Interviewer: What is the target, and where does the binder sit?

Designer: It is a helicase from Endozoicomonas, possibly just one domain of it. A helical minibinder of 92 residues lies against a site near the C-terminal end of the sequence, made of helices, a short strand and connecting loops. The structures and the effects on binding all come from computation, and none is measured.

Interviewer: The target sequence is MKFRLLLWALGFMMKRASRKSQTFRKTLEGQDLTFQLSSKDGVARHYIVKDEQVYPVSGAITDPTFELSFASASKGFEILTAKNSQEAFMRGVQEQNIVATGDLSKMMWFQTMTSAMKG

The starting binder is SKELKKLKKALKKYSKKLIKLAKELQKSGLTLKEIEKLAKEHKKIVSKAFKKMRKNGVDASSGDIEVENVYKYYALLSQFLKKKIKKARKNQ

Structure prediction before any mutation:
Amino acid sequence: MKFRLLLWALGFMMKRASRKSQTFRKTLEGQDLTFQLSSKDGVARHYIVKDEQVYPVSGAITDPTFELSFASASKGFEILTAKNSQEAFMRGVQEQNIVATGDLSKMMWFQTMTSAMKG
Amino acid sequence: SKELKKLKKALKKYSKKLIKLAKELQKSGLTLKEIEKLAKEHKKIVSKAFKKMRKNGVDASSGDIEVENVYKYYALLSQFLKKKIKKARKNQ
Repeated sequence: MKFRLLLWALGFMMKRASRKSQTFRKTLEGQDLTFQLSSKDGVARHYIVKDEQVYPVSGAITDPTFELSFASASKGFEILTAKNSQEAFMRGVQEQNIVATGDLSKMMWFQTMTSAMKG
Repeated sequence: SKELKKLKKALKKYSKKLIKLAKELQKSGLTLKEIEKLAKEHKKIVSKAFKKMRKNGVDASSGDIEVENVYKYYALLSQFLKKKIKKARKNQ
């Protein structure tokens, strides 16, 4: 429940930012991709990035440009809501609580985008 | 401070090098030798970035965006390099 709601809220925030913030839209320039956030226990949402907009979509898609798969919904919620998000993400990847697949350079772009949002 | 601005500029430069390395790592047809060379380059860049952070008294807890990016890229690249090396050794 909590992780599913969080993924929806992240999509809402990104969609709103893409409509309301020119600074955020600049991070989307030239990007045409679909990324997925999911958990091994079955929660999934994907996000279409096109024309400097973000379109969140419920459920899983095959062959996203990249995916961050959390070991469980509980771990995904814990990591994404951690006070020190960079430490939680790093530990999650190191401990296999986050498995990253797909286009690594687009994944790294995503981290830049989300870091700028938090700034 | 001027020292902090200089650190952020250096870390941004190292982050750009890591992004370029990620693009090279994703090219098709890489041999085990080529992947291992990229792993050594990754280690060099990260070592230099961490050294600069230590000199300035910053680490993962700082909350700084440029520091955050270095740690996240290090974690992601390390995971991908491990997978690539393992796969390349199996196909040998």

How do they meet?

Designer: The binder's third helix covers the target's F89, M90, V93, L104, M107 and M108, and hydrogen-bonds to the backbone around A100. Its first helix also reaches L104 and M108.

Interviewer: The first variant is I19L/L76E. What happens?

Designer: Binder I19 rests on the target's M108, and L76 on F89 and M107. Predicted affinity is lower, so the starting design stays. The variant has no reliable pose from which to read contacts. A carboxylate among hydrophobic side chains is probably costly, but the mutations are not separated.

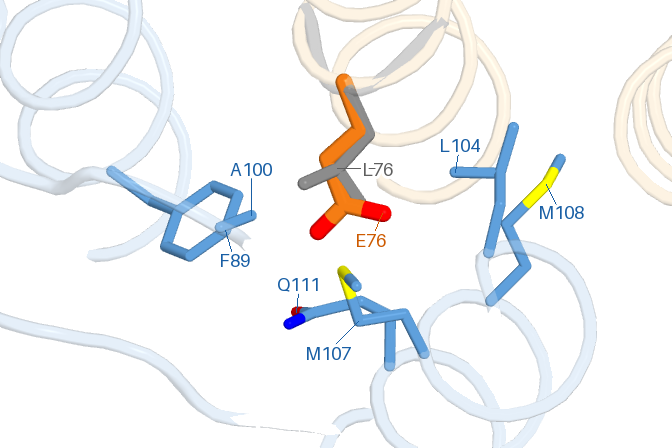
L76E, overlaid on the earlier pose near target F89, L104 and M107, with the old side chain gray, the new one orange and target residues blue. Each close-up shows one of several predicted models, with close polar atoms joined by dashes; the text follows the consensus of the predictions, so the two can differ.

Interviewer: What about D59N?

Designer: D59 lies in a binder loop, without steady target contact. The modelled interface improves, making this the best design so far. N59 makes no steady contact either, so a negative charge is gone but the contacts don't explain the gain.

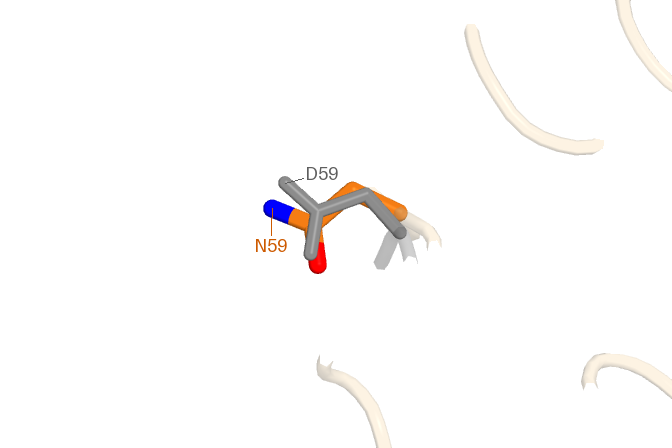
D59N, with no target residue close enough to be drawn.

Interviewer: And A22L, in the first helix?

Designer: A22 sits against the target's L104 and M108. The mutation is predicted to be severely damaging and is dropped. No dependable pose emerges; presumably a gap that suits a methyl group is too tight for leucine.

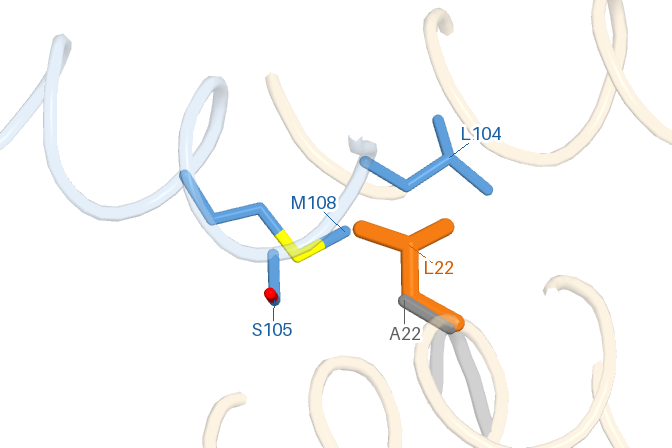
A22L, overlaid on the earlier pose beside target L104, S105 and M108.

Interviewer: How does E41D/K72F fare?

Designer: E41, in the second helix, has no lasting target contact, while K72 lies along the target's Q86 and F89 and hydrogen-bonds to Q111. The pair is predicted to boost binding, and both carry forward. D41 stays clear of the target, and F72 meets F89, M107 and Q111. Binder N69 now hydrogen-bonds to Q111 and L76 reaches L104, while K23 loses S105 and Q26 loses D103. An aromatic ring plausibly suits this greasy patch better than lysine, though E41D may contribute.

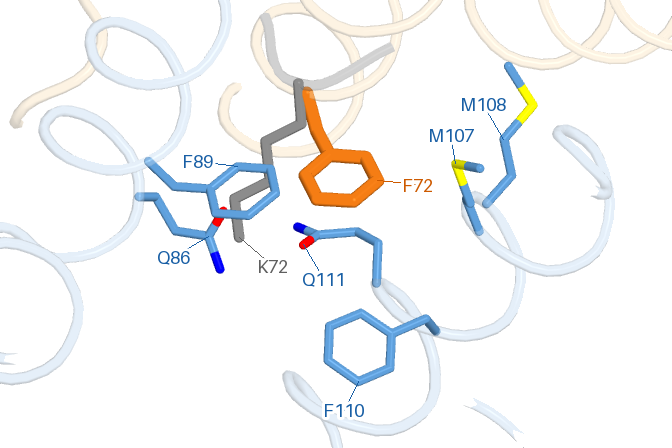
K72F among target Q86, F89, M107, F110 and Q111.

Interviewer: What does E68D do?

Designer: E68, in the third helix, touches the target's Q86. Predicted affinity is about the same, and glutamate stays. D68 still reaches Q86, suggesting that either acid can serve.

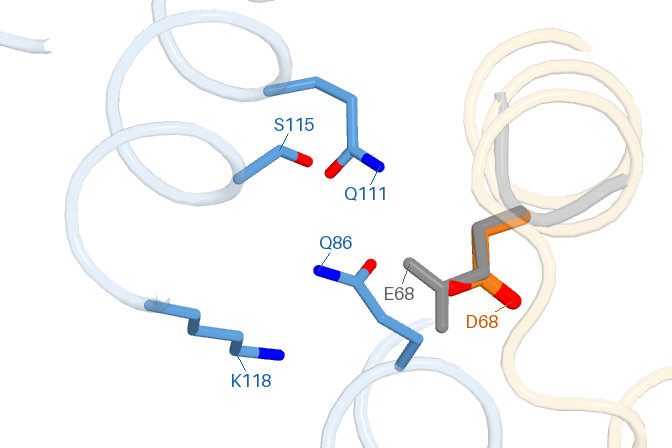
E68D near target Q86, Q111, S115 and K118.

Interviewer: And K83R?

Designer: K83, further along that helix, hydrogen-bonds to the backbone of the target's A100. The modelled interaction gets stronger, giving a new best design so far. R83 makes the same bond. Its guanidinium group may offer better geometry, but the contacts themselves show no difference.

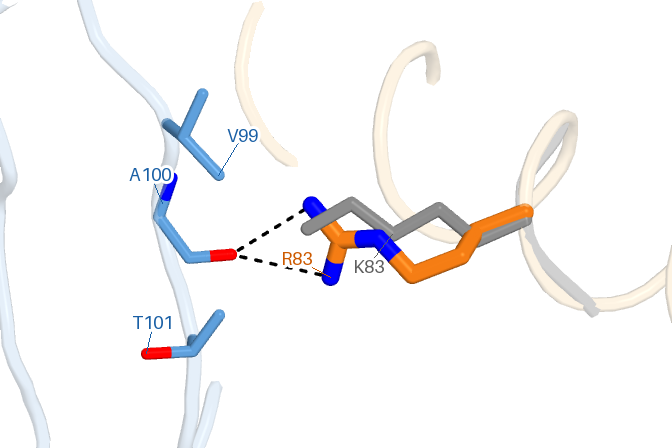
K83R beside target V99, A100 and T101.

Interviewer: What comes of F80W?

Designer: F80 nestles among the target's A100, T101, L104 and M107. The modelled interface deteriorates, so phenylalanine remains. W80 keeps L104 and picks up G102 but loses the others, and binder I65 parts from S115. The larger ring probably cannot settle into the same recess.

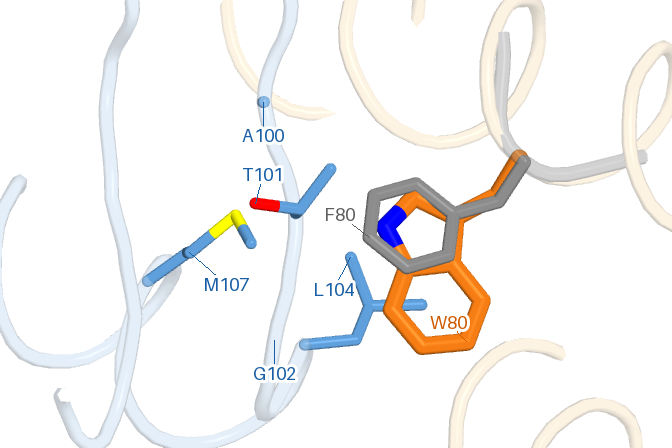
F80W among target A100, T101, G102, L104 and M107.

Interviewer: How about I19K/V46A?

Designer: I19 leans on the target's M108, and V46, in the second helix, has no steady target contact. Together the mutations are predicted to be advantageous, and both join the best design so far. K19 still touches M108, presumably through its hydrocarbon stem, A46 remains off the interface, and binder Y73 gains contact with Q111. Which mutation helps is unresolved.

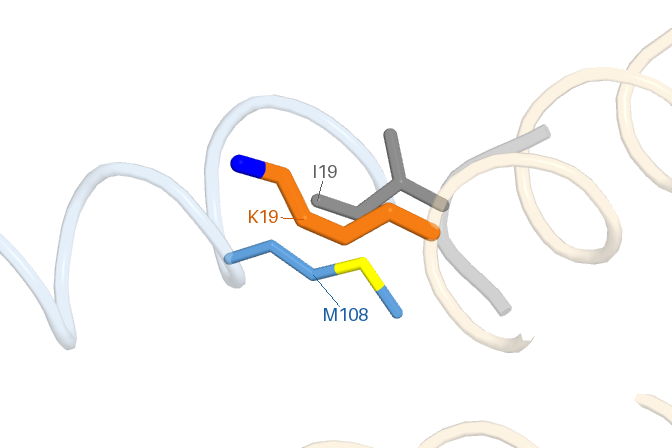
I19K next to target M108.

Interviewer: What does E68D do on this new background?

Designer: E68 still contacts the target's Q86. Shortening it is predicted to be tolerated, with no gain, and it is not adopted. D68 keeps the contact, so length again seems to matter little.

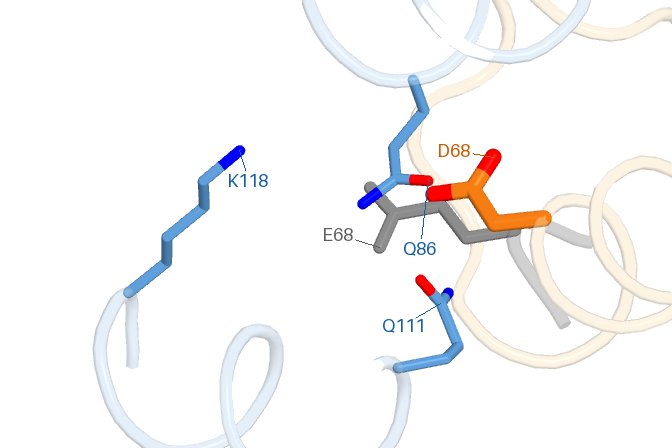
E68D with target Q86, Q111 and K118.

Interviewer: And combined, as E68D/F80L?

Designer: E68 touches the target's Q86, and F80 touches A100, T101, L104 and M107. Predicted affinity is much lower, and the pair is discarded. D68 retains Q86, but L80 only grazes L104. Binder Y73 also loses Q111, and L77 loses M108. Since E68D alone is neutral on this background, F80L is the likely cause, leaving the recess underfilled.

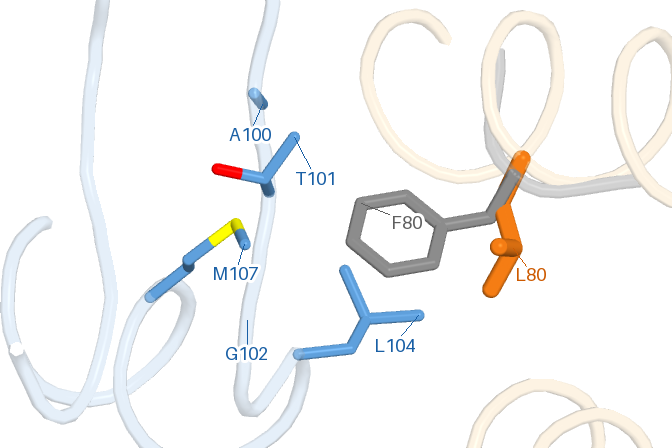
F80L facing target A100, T101, G102, L104 and M107.

Interviewer: What happens with L77I?

Designer: L77 lies against the target's L104 and M108. The modelled interaction is essentially unchanged, so leucine stays for now. I77 holds only M108, which suggests some latitude in the shape of this hydrophobic side chain.

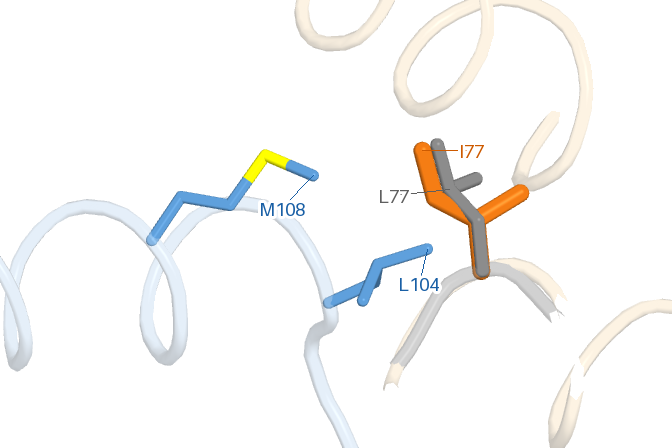
L77I beside target L104 and M108.

Interviewer: And N69L/Y71F?

Designer: N69 hydrogen-bonds to the target's Q111, and Y71 rests on M90. This variant is predicted to diminish binding and is set aside. L69 touches M108 and Q111 but cannot form the side-chain hydrogen bond, while F71 keeps M90. Binder E68 bonds to Q111 instead, and Y73 loses contact with it. Losing asparagine's bond may be the cost, though tyrosine's missing hydroxyl could matter too.

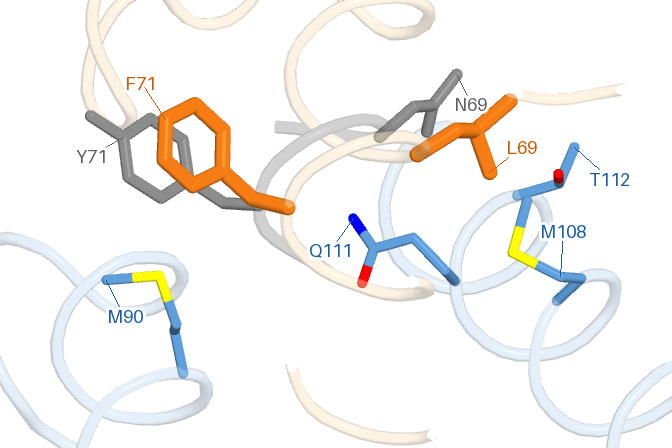
N69L and Y71F with target M90, M108, Q111 and T112.

Interviewer: How does N69H/F80W turn out?

Designer: The starting points are N69's bond to the target's Q111 and F80's seat among A100, T101, L104 and M107. The modelled interface deteriorates sharply, and neither mutation is kept. H69 touches M108 without bonding to Q111. W80 hydrogen-bonds to the A100 backbone and meets T101, G102 and L104, but again misses M107. Binder K19, I65 and Y73 lose their contacts with M108, S115 and Q111, respectively. Histidine may compound tryptophan's poor fit, although F80W alone was scored on an earlier background.

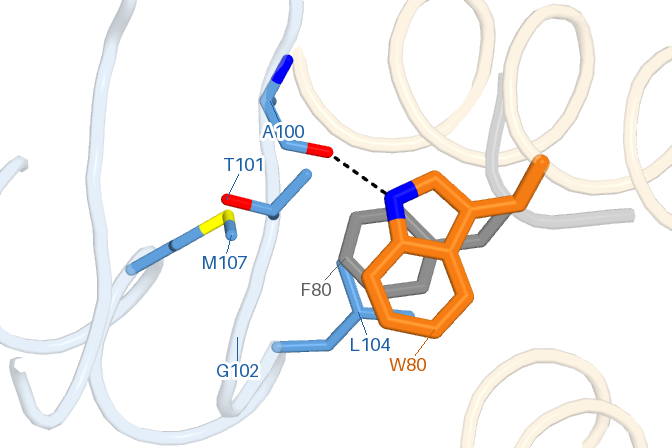
F80W with target A100, T101, G102, L104 and M107.

Interviewer: What about L76V?

Designer: L76 contacts the target's F89, L104 and M107. Predicted affinity holds level, and the best design so far stands. V76 reaches the same residues, so a smaller hydrophobic side chain appears sufficient.

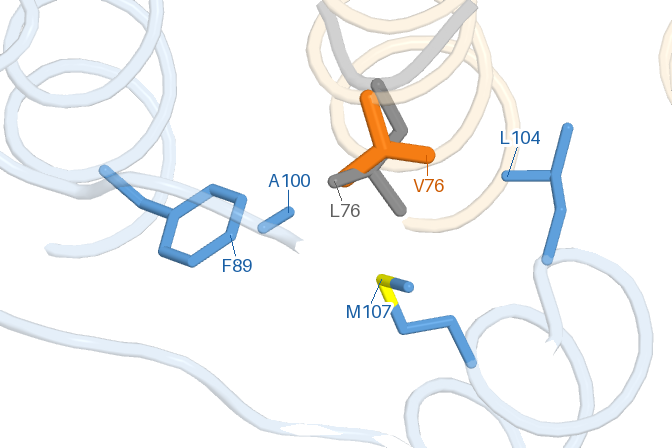
L76V among target F89, A100, L104 and M107.

Interviewer: And L77M/R83L?

Designer: L77 lies on the target's L104 and M108, and R83 bonds to the A100 backbone. The modelled interaction gets far weaker, so both are left behind. M77 merely brushes L104, and L83 has no steady target contact. Binder F80 gains G102, while Y73 loses Q111. Looser packing and the lost hydrogen bond could each be responsible.

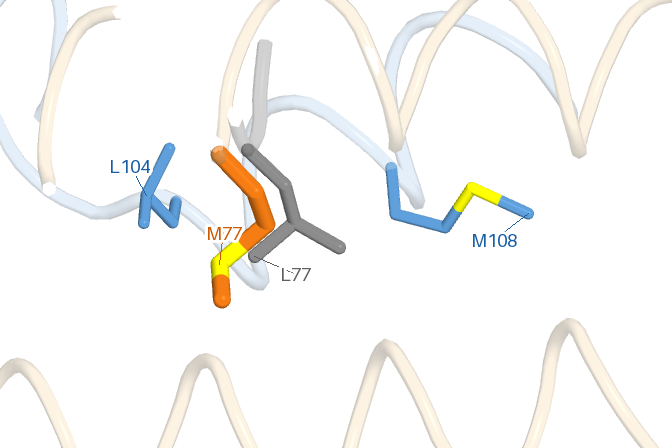
L77M near target L104 and M108.

Interviewer: What does F80P do?

Designer: It replaces the ring that touches the target's A100, T101, L104 and M107. Predicted affinity is far lower, and F80 stays. P80 makes only glancing contact with L104. Elsewhere, binder Y71, A75 and L76 gain Q86, F89 and M108, respectively, while A60, I65 and Y73 lose E87, S115 and Q111. Proline probably both vacates the recess and distorts the helix.

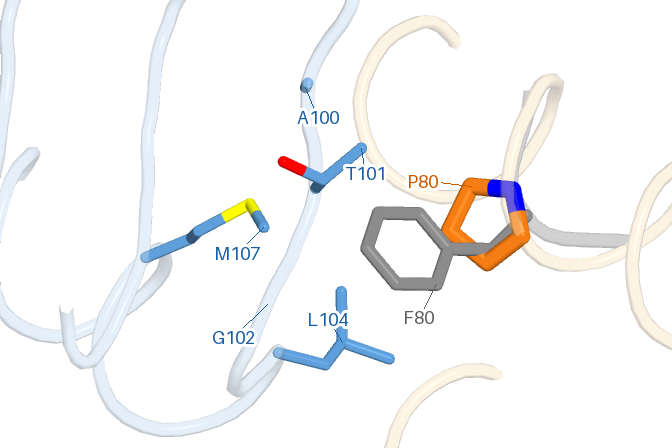
F80P opposite target A100, T101, G102, L104 and M107.

Interviewer: How does K8F/L76V/L77I fare?

Designer: K8, in the first helix, has no steady target contact. L76 touches the target's F89, L104 and M107, and L77 touches L104 and M108. The combination is predicted to boost binding and is kept. F8 stays off the interface, V76 and I77 preserve their predecessors' contacts, and binder F80 adds G102. L76V and L77I are each neutral alone, so the gain may come from their pairing, from an indirect effect of K8F, or both.

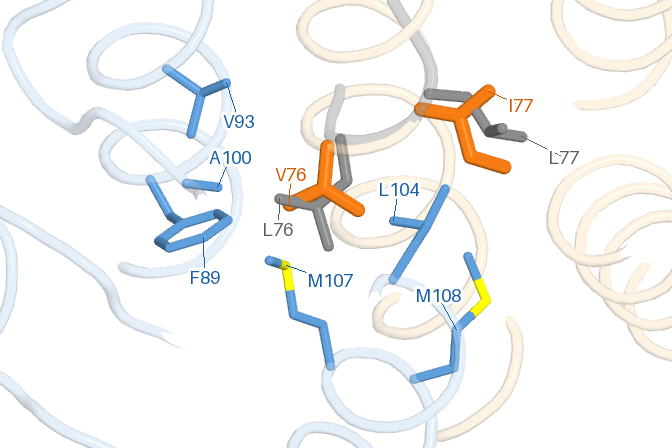
L76V and L77I against target F89, V93, L104, M107 and M108.

Interviewer: Which design is best overall?

Designer: That last variant, which carries K8F/I19K/E41D/V46A/D59N/K72F/L76V/L77I/K83R. Its predicted affinity is far higher than the starting design's, and its interface is modelled with confidence.

Its sequence is SKELKKLFKALKKYSKKLKKLAKELQKSGLTLKEIEKLAKDHKKIASKAFKKMRKNGVNASSGDIEVENVYFYYAVISQFLKRKIKKARKNQ

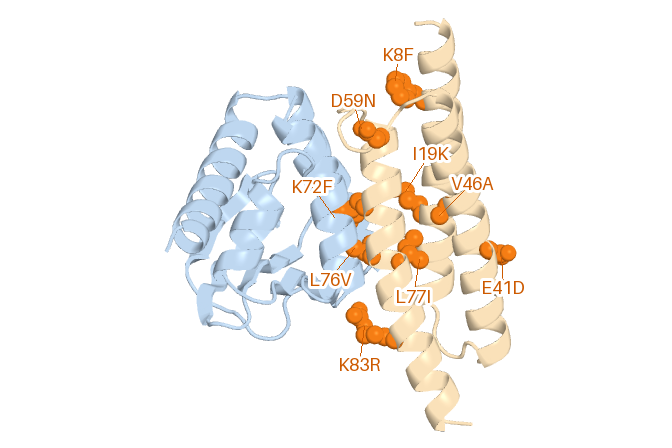
The final complex, with the target pale blue, the binder pale orange and the side chains that differ from the start as orange spheres.

Interviewer: So what does this target want from a binder?

Designer: The predictions favor a closely fitted hydrophobic face on the third helix. That means phenylalanine at binder position 80, against the target's A100, T101, G102, L104 and M107, and probably another at 72, by F89, M107 and F110. Between them, leucine or valine suits 76 and leucine or isoleucine suits 77. In the first helix, position 22 is best kept small.

Around that core, the predictions favor hydrogen bonds: arginine at 83 to the A100 backbone and, less certainly, asparagine at 69 to Q111. Binder Q79 also bonds to the backbone of V93, I98 and A100, though it is never varied. Position 68 accepts either acid, with glutamate forming a salt bridge to the target's K118 in the final model.

They argue against leucine at 22 and against tryptophan, leucine or proline at 80. On the evidence of paired mutations only, they also discourage an acid at 76, methionine at 77 and giving up the hydrogen bonds at 69 and 83.